The target was phosphoribosyl-ATP pyrophosphatase from Cutibacterium acnes: MSKTFEELFAELAIKSQTRPAGSGTVEELDRGVHAIGKKIVEEASEVWMAAEHEGNERLAEEICQEIYHLQVMMIKQGLSLDDVYKHL

The starting nanobody, numbered sequentially along its chain, was: QVQLQESGGGLVQPGGSLRLSCAASGLTSRNQVLGWFRQAPGKEREFVAMILLGGGAADYADSVKGRFTISRDNGKNTVYLQMDSLKPEDTAVYYCAALKSITPLFRNPEQYSSWGQGTQVTVSS

Here is the predicted structure of the unmutated complex.
């Protein structure tokens, strides 16, 4: 089965608590909101360039990376899924 | 309305096993969590384990990791806590709790909106 948005978020939430050694997620969380925000912006440009020039398989990969960094921001700030979903 | 009822507590010898059950109703979303907490006399409620309803991601307190297993049945109406290699330190009232939406704060009991009545587990010679 493929991993859903909710399953990925739970995985990141768990990782933020267990803090496994060598985790890129934990390192990004520790760098803070500014660093996470820069990753979000960087990945947004990769999504755009993939849509313009690189085809749908690459585009899907970049969208997944953008989702990942958005979720890292949610974890950093202590948001639940419903904190975000209520605005949809 | 989420409603929770624990069962399966009892008296067991050190090294023994128990299986706790939490009968749950009103849980319909994949982003909801069922958790187990415990409270020993004179202590605050502490996190034991949790399971996400969507996909079954689980986490455990360090003190029980490797000894306790959280699971749920296919119908999604009962969550279990299999407790193996029980120690006297595991003696407590065990509570099932529901979290409306997964958050990184899932180990904090204040995040949980619904609670069962509790079931006593006593590990003693």
């Amino acid at each position: 089965m493929s991993k859903t948005f909710e399953e990925l978020f739970a995985e990141l939430a768990i990782k933020s608590q267990t803090r496994p050694a060598g985790s890129g997620t934990v390192e990004e969380l520790d760098r803070g909101v500014h660093a996470i925000g820069k990753k979000i912006v960087e990945e947004a440009s990769e999504v755009w360039m993939a849509a313009e020039h690189e085809g749908n398989e690459r585009l899907a990969e970049e969208i997944c990376q953008e989702i990942y960094h958005l979720q890292v921001m949610m974890i950093k700030q202590g948001l639940s899924l419903d904190d975000v979903y209520k605005h949809l | 309305q989420v409603q929770l009822q624990e069962s399966g507590g009892g008296l067991v010898q050190p090294g023994g096993s128990l299986r706790l059950s939490c009968a749950a109703s009103g849980l319909t979303s994949r982003n909801q969590v069922l958790g187990w907490f415990r409270q020993a006399p004179g202590k605050e409620r502490e996190f034991v384990a949790m399971i996400l309803l969507g996909g079954g991601a689980a986490d455990y307190a360090d003190s029980v990791k490797g000894r306790f297993t959280i699971s749920r049945d296919n119908g999604k109406n009962t969550v279990y806590l299999q407790m193996d290699s029980l120690k006297p330190e595991d003696t407590a009232v065990y509570y099932c709790a529901a979290l409306k939406s997964i958050t990184p704060l899932f180990r904090n009991p204040e995040q949980y909106s619904s609670w069962g009545q509790g079931t006593q587990v006593t590990v003693s010679s």

Every structure and every verdict on binding here was computed, not measured.

The first mutant was G55E/T103M. The binder's G55, in CDR2, grazed target E7, while T103, in CDR3, rested against target S80. The pair was predicted to weaken binding. M103 kept the S80 contact, but E55 pressed against E7, suggesting charge repulsion, although neither edit was tested alone.

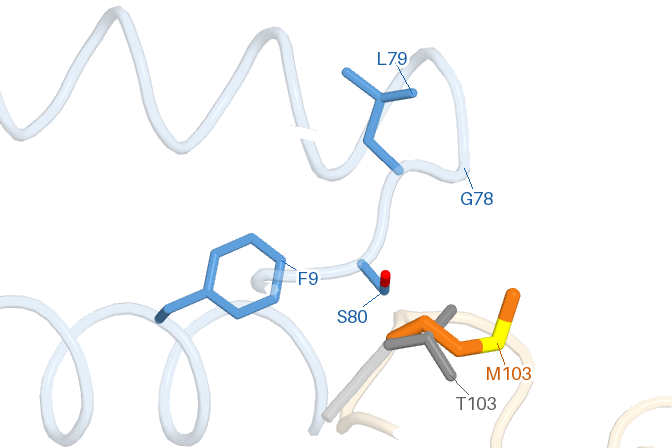
T103M near target L79 and S80, with the old side chain gray, the new one orange and target residues blue. Dashes in these pictures mark polar contacts in a single prediction; a bond that most other predictions lack is treated as absent in the text.

G54S/T103S changed the neighbouring glycine, which also brushed target E7, and removed a methyl group beside target S80. Predicted binding hardly moved, and the starting design remained the template. Both serines kept the old contacts, so the threonine's methyl was probably dispensable.

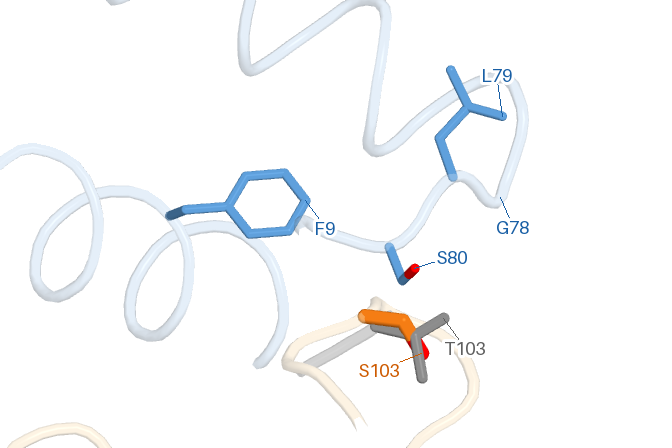
T103S beside target G78, L79 and S80.

K100D/T103S/F106Y altered CDR3, where K100 skimmed target D82, T103 met S80, and F106 lay along the target helix at A13, I14 and Q17. This mutant was predicted to strengthen binding and became the template. Each new residue had the same partners as before, so the contacts neither explained the gain nor singled out an edit.

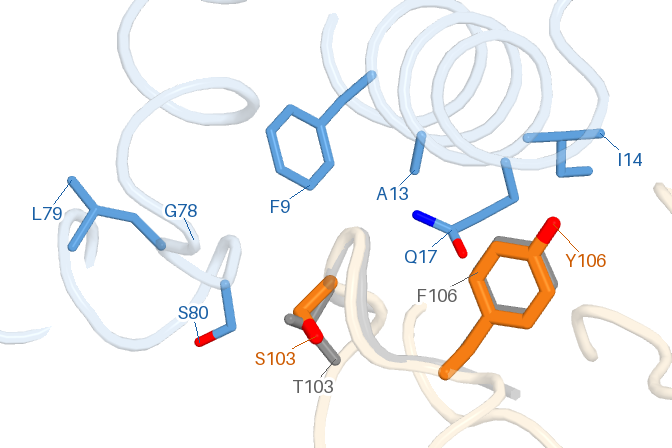
F106Y and T103S with target A13, I14, Q17 and S80.

In D59S/S101G/L105F, the original CDR2 aspartate leaned on target I14, the serine sat against target D82 and hydrogen-bonded to its backbone, and the leucine just reached target G78. Together the edits were predicted to weaken binding greatly. The binder could not be placed reliably. Glycine may have cost the hydrogen bond and loosened CDR3, but the blame could not be divided.

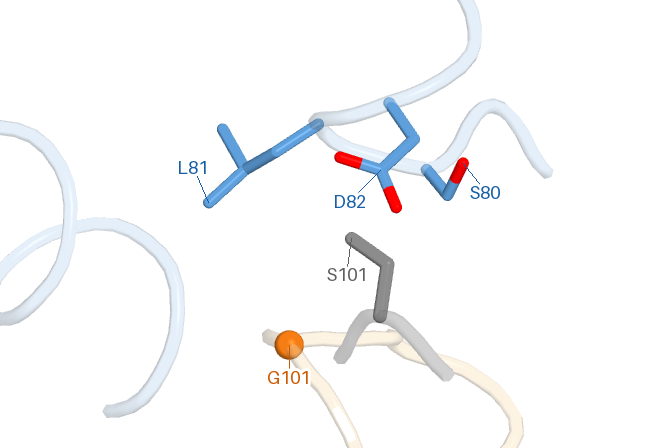
S101G near target S80, L81 and D82.

D59S alone shortened and neutralized the side chain lying on target I14. It was predicted to weaken binding, though less than the triple mutant. S59 only grazed target I14 and T18, and binder N31, in CDR1, lost target E6. Serine was perhaps too short to cover this stretch of helix.

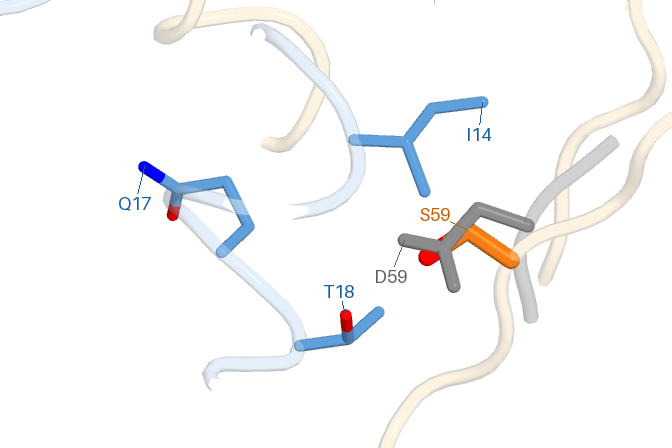
D59S with target I14, Q17 and T18.

D100E lengthened an acidic side chain that had only a glancing contact with target D82. Binding was predicted to stay about level, and the template kept D100. Glutamate made the same marginal contact, as might be expected at the rim of an interface.

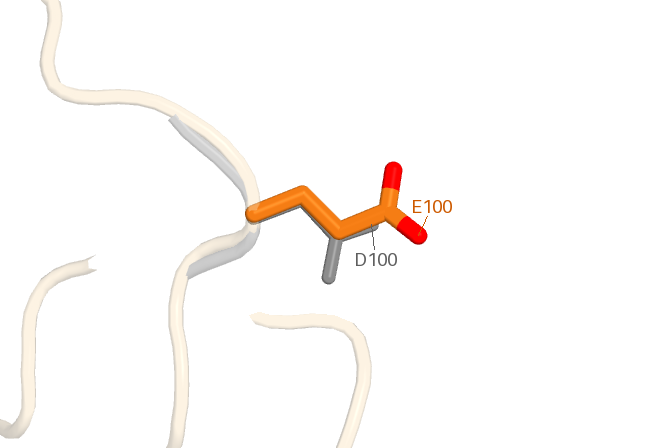
D100E, with no target residue near enough to be drawn.

S101R put a long, positive side chain in place of the serine bonded to the backbone of target D82. The prediction was for sharply weakened binding, and no trustworthy pose emerged. Arginine can pair with aspartate, but here it presumably could not reproduce serine's close approach to the backbone.

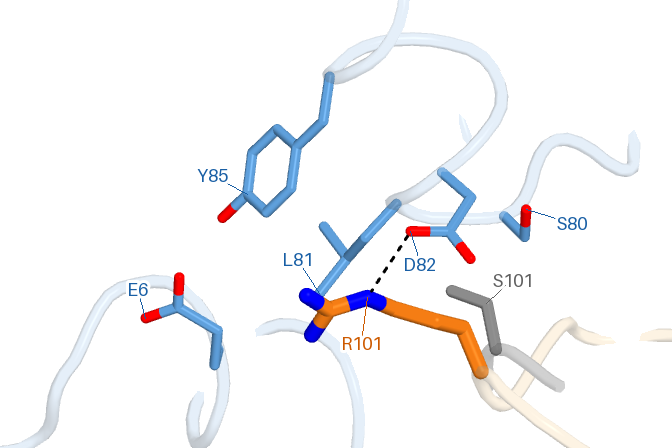
S101R among target E6, L81, D82 and Y85.

S101T kept that serine's hydroxyl and added a methyl beside target D82. Even this was predicted to weaken binding greatly. T101 still touched D82, but hydrogen-bonded to its side chain instead of its backbone. Binder R30 gained a salt bridge to D82, while binder N31 lost target E6 and L81. The backbone bond apparently needed a precise geometry, and the new contacts did not make up for it.

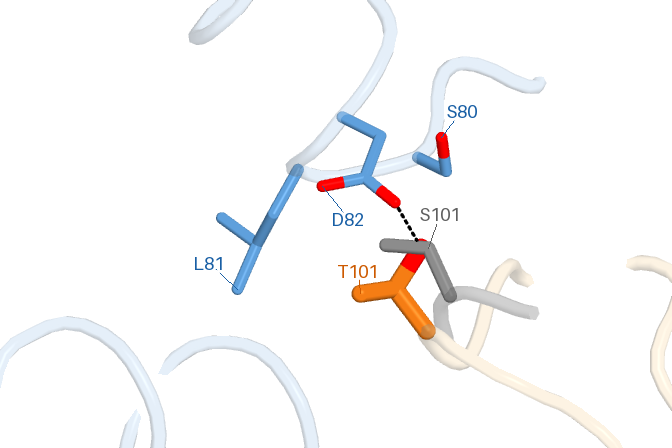
S101T beside target S80, L81 and D82.

R30N/S101Y replaced a CDR1 arginine that formed a salt bridge with target E7, along with the serine at target D82. Predicted binding weakened, though less severely than with S101T. N30 found no stable partner. Y101 lay against target L81 and D82 without serine's hydrogen bond, and binder I102 lost its backbone bond to L81. The ring's contacts may have partly offset these polar losses.

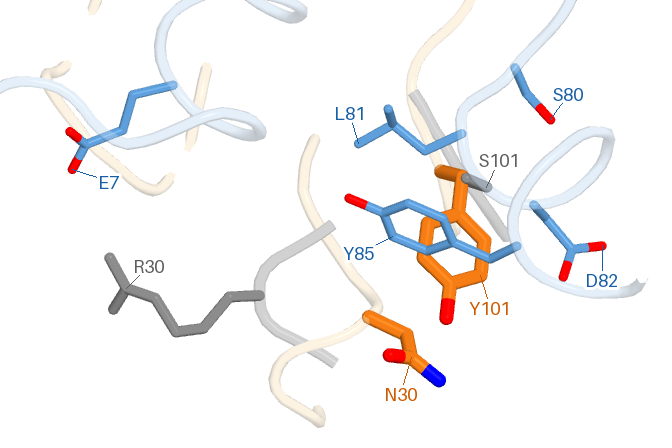
S101Y and R30N with target E7, L81 and D82.

I102A trimmed a CDR3 side chain nestled among target F9, A10, A13 and L81. The edit was predicted to weaken binding. Alanine retained the backbone bond to L81 and still touched F9 and L81, but no longer reached A10 or A13, probably leaving this hydrophobic patch underfilled.

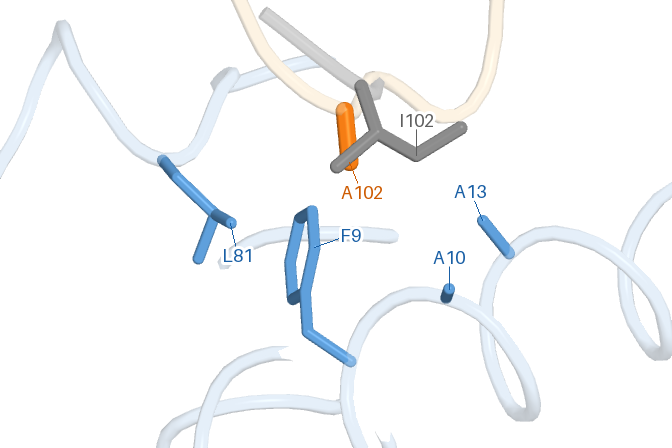
I102A against target F9, A10, A13 and L81.

D59E/S101A extended the aspartate on target I14 and removed the hydroxyl facing the backbone of target D82. Binding was predicted to weaken drastically, and there was no dependable pose to inspect. Loss of the hydroxyl would fit the other results at position 101, although E59 may have contributed.

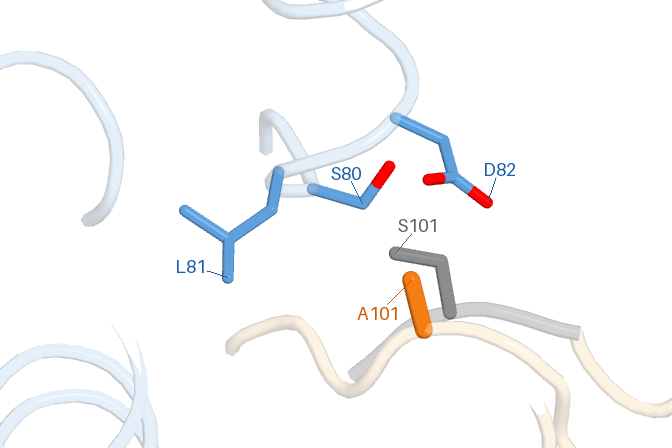
S101A near target S80, L81 and D82.

D100R/I102M reversed the charge that skimmed target D82 and exchanged the isoleucine on the hydrophobic patch for a longer, unbranched residue. The pair was predicted to strengthen binding, and both edits entered the template. M102 kept target F9, A10 and L81, including the backbone bond, but lost A13. R100 still only brushed D82, while binder S101 gained a hydrogen bond to that aspartate's side chain. Methionine's flexibility or arginine's charge could have helped, though the earlier gain with a mutant carrying K100D cautioned against a simple charge rule.

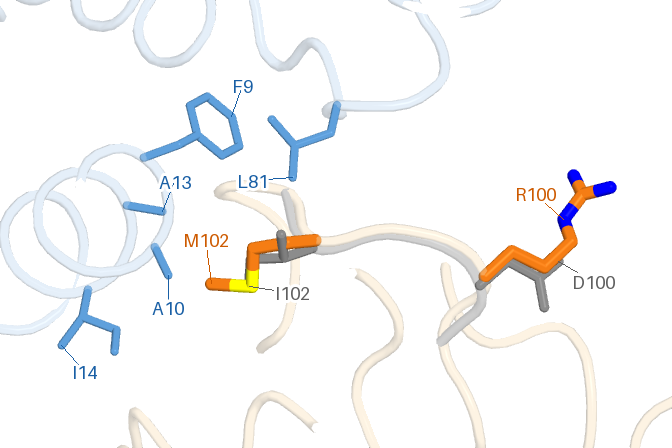
I102M and D100R with target F9, A10, A13 and L81.

S101I/P104E changed the serine, now hydrogen-bonded to target L81 and D82, and a CDR3 proline that sat on target I75 and G78 while its backbone bonded to Q17. The combination was predicted to weaken binding severely, leaving the pose uncertain. Isoleucine has no hydroxyl, and glutamate would trade a rigid ring for a charge beside a nonpolar surface, so either could have unseated the loop.

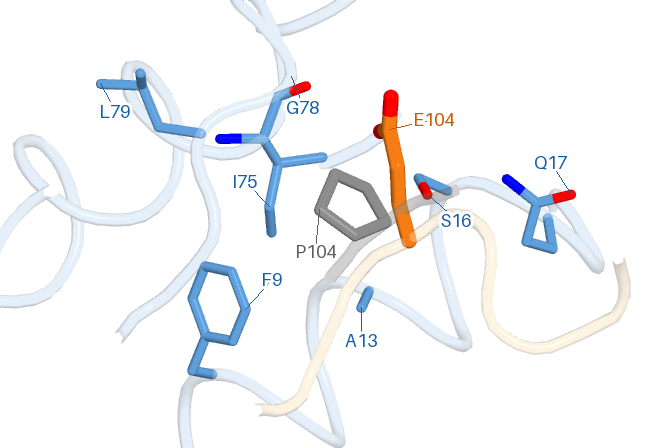
P104E among target Q17, I75 and G78.

G55K/A58Y enlarged two CDR2 residues that lightly touched target E7 and I14, respectively. Predicted binding was essentially unchanged, and neither edit was kept. K55 settled against E7, while Y58 only skimmed I14 and T18. Gains elsewhere, such as binder L52 on target A10, may have been cancelled by losses, including binder S101's bond to the D82 side chain.

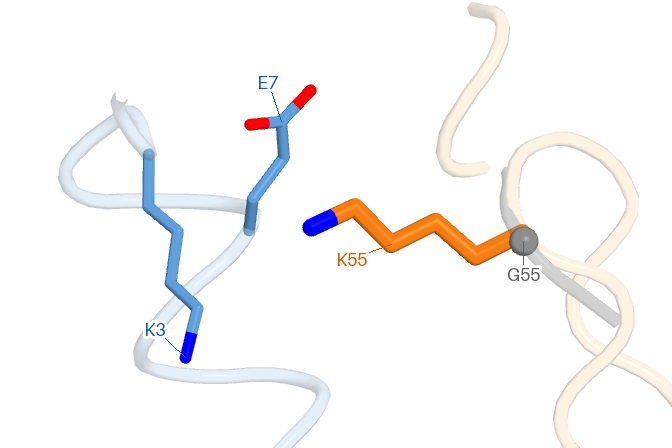
G55K near target K3 and E7, with the old binder laid onto the new pose.

L34M/M102V paired an edit at a CDR1 leucine lacking any lasting target contact with one at the methionine on target F9, A10 and L81. A steep weakening of binding was predicted. M34 likewise had no steady partner, whereas V102 held only A10 and lost the backbone bond to L81, and binder S101 lost its bond to the D82 backbone. Short, branched valine may have displaced the loop, though an internal effect of M34 could not be excluded.

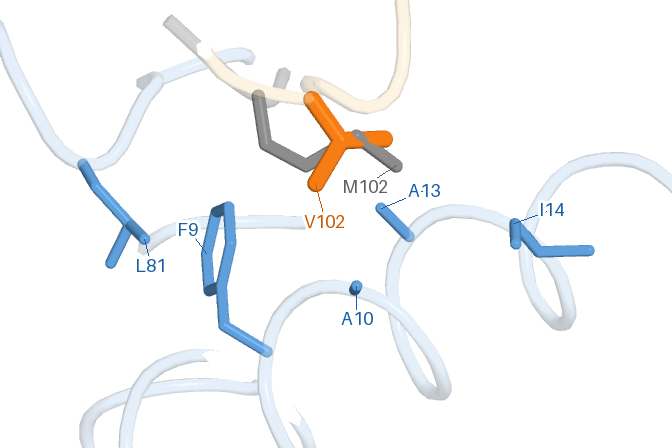
M102V with target F9, A10 and L81.

L52F introduced an aromatic ring where a CDR2 leucine just reached target A10. It was predicted to strengthen binding and joined the template. F52 made full contact with target E6, A10 and L81, probably because the larger ring covered more of the patch already occupied by binder M102.

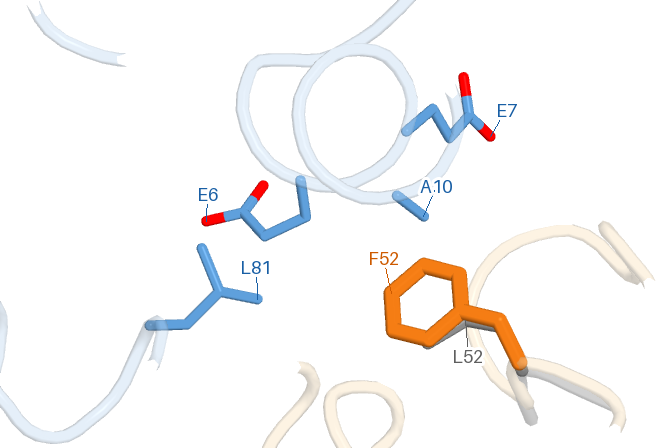
L52F against target E6, A10 and L81.

That mutant was the best overall, carrying L52F/K100R/I102M/T103S/F106Y relative to the start, with a confidently modelled interface and far stronger predicted binding: QVQLQESGGGLVQPGGSLRLSCAASGLTSRNQVLGWFRQAPGKEREFVAMIFLGGGAADYADSVKGRFTISRDNGKNTVYLQMDSLKPEDTAVYYCAALRSMSPLYRNPEQYSSWGQGTQVTVSS

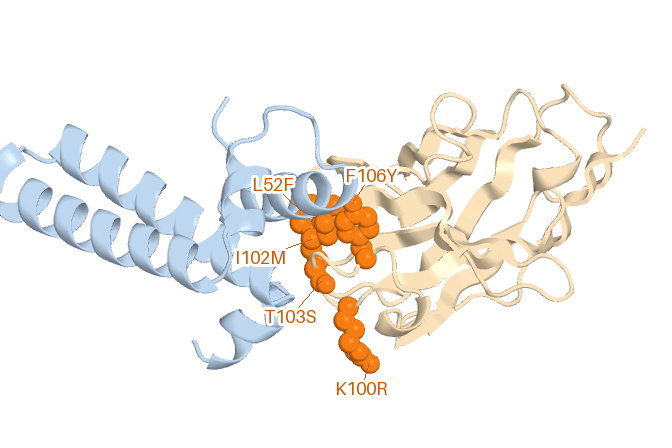
The final complex, with the target pale blue, the binder pale orange and side chains that differ from the start as orange spheres.

The predictions favored a binder whose CDR3 hydrogen-bonded to the target backbone at L81 and D82, through serine at 101 and the main chain at 102. They also favored generous hydrophobic cover for target F9, A10 and L81, from methionine or isoleucine at 102 and phenylalanine at 52. Around this core, the best designs kept P104 on target I75 and G78, an aromatic residue at 106 along I14 and Q17, a small hydroxyl residue at 103 by S80, and D59 on I14, while position 100 accepted either charge. The predictions disfavored shorter side chains at 102 or 59, possibly glutamate at 55 or 104, and above all the replacement of S101, since every mutant lacking it was predicted to weaken binding.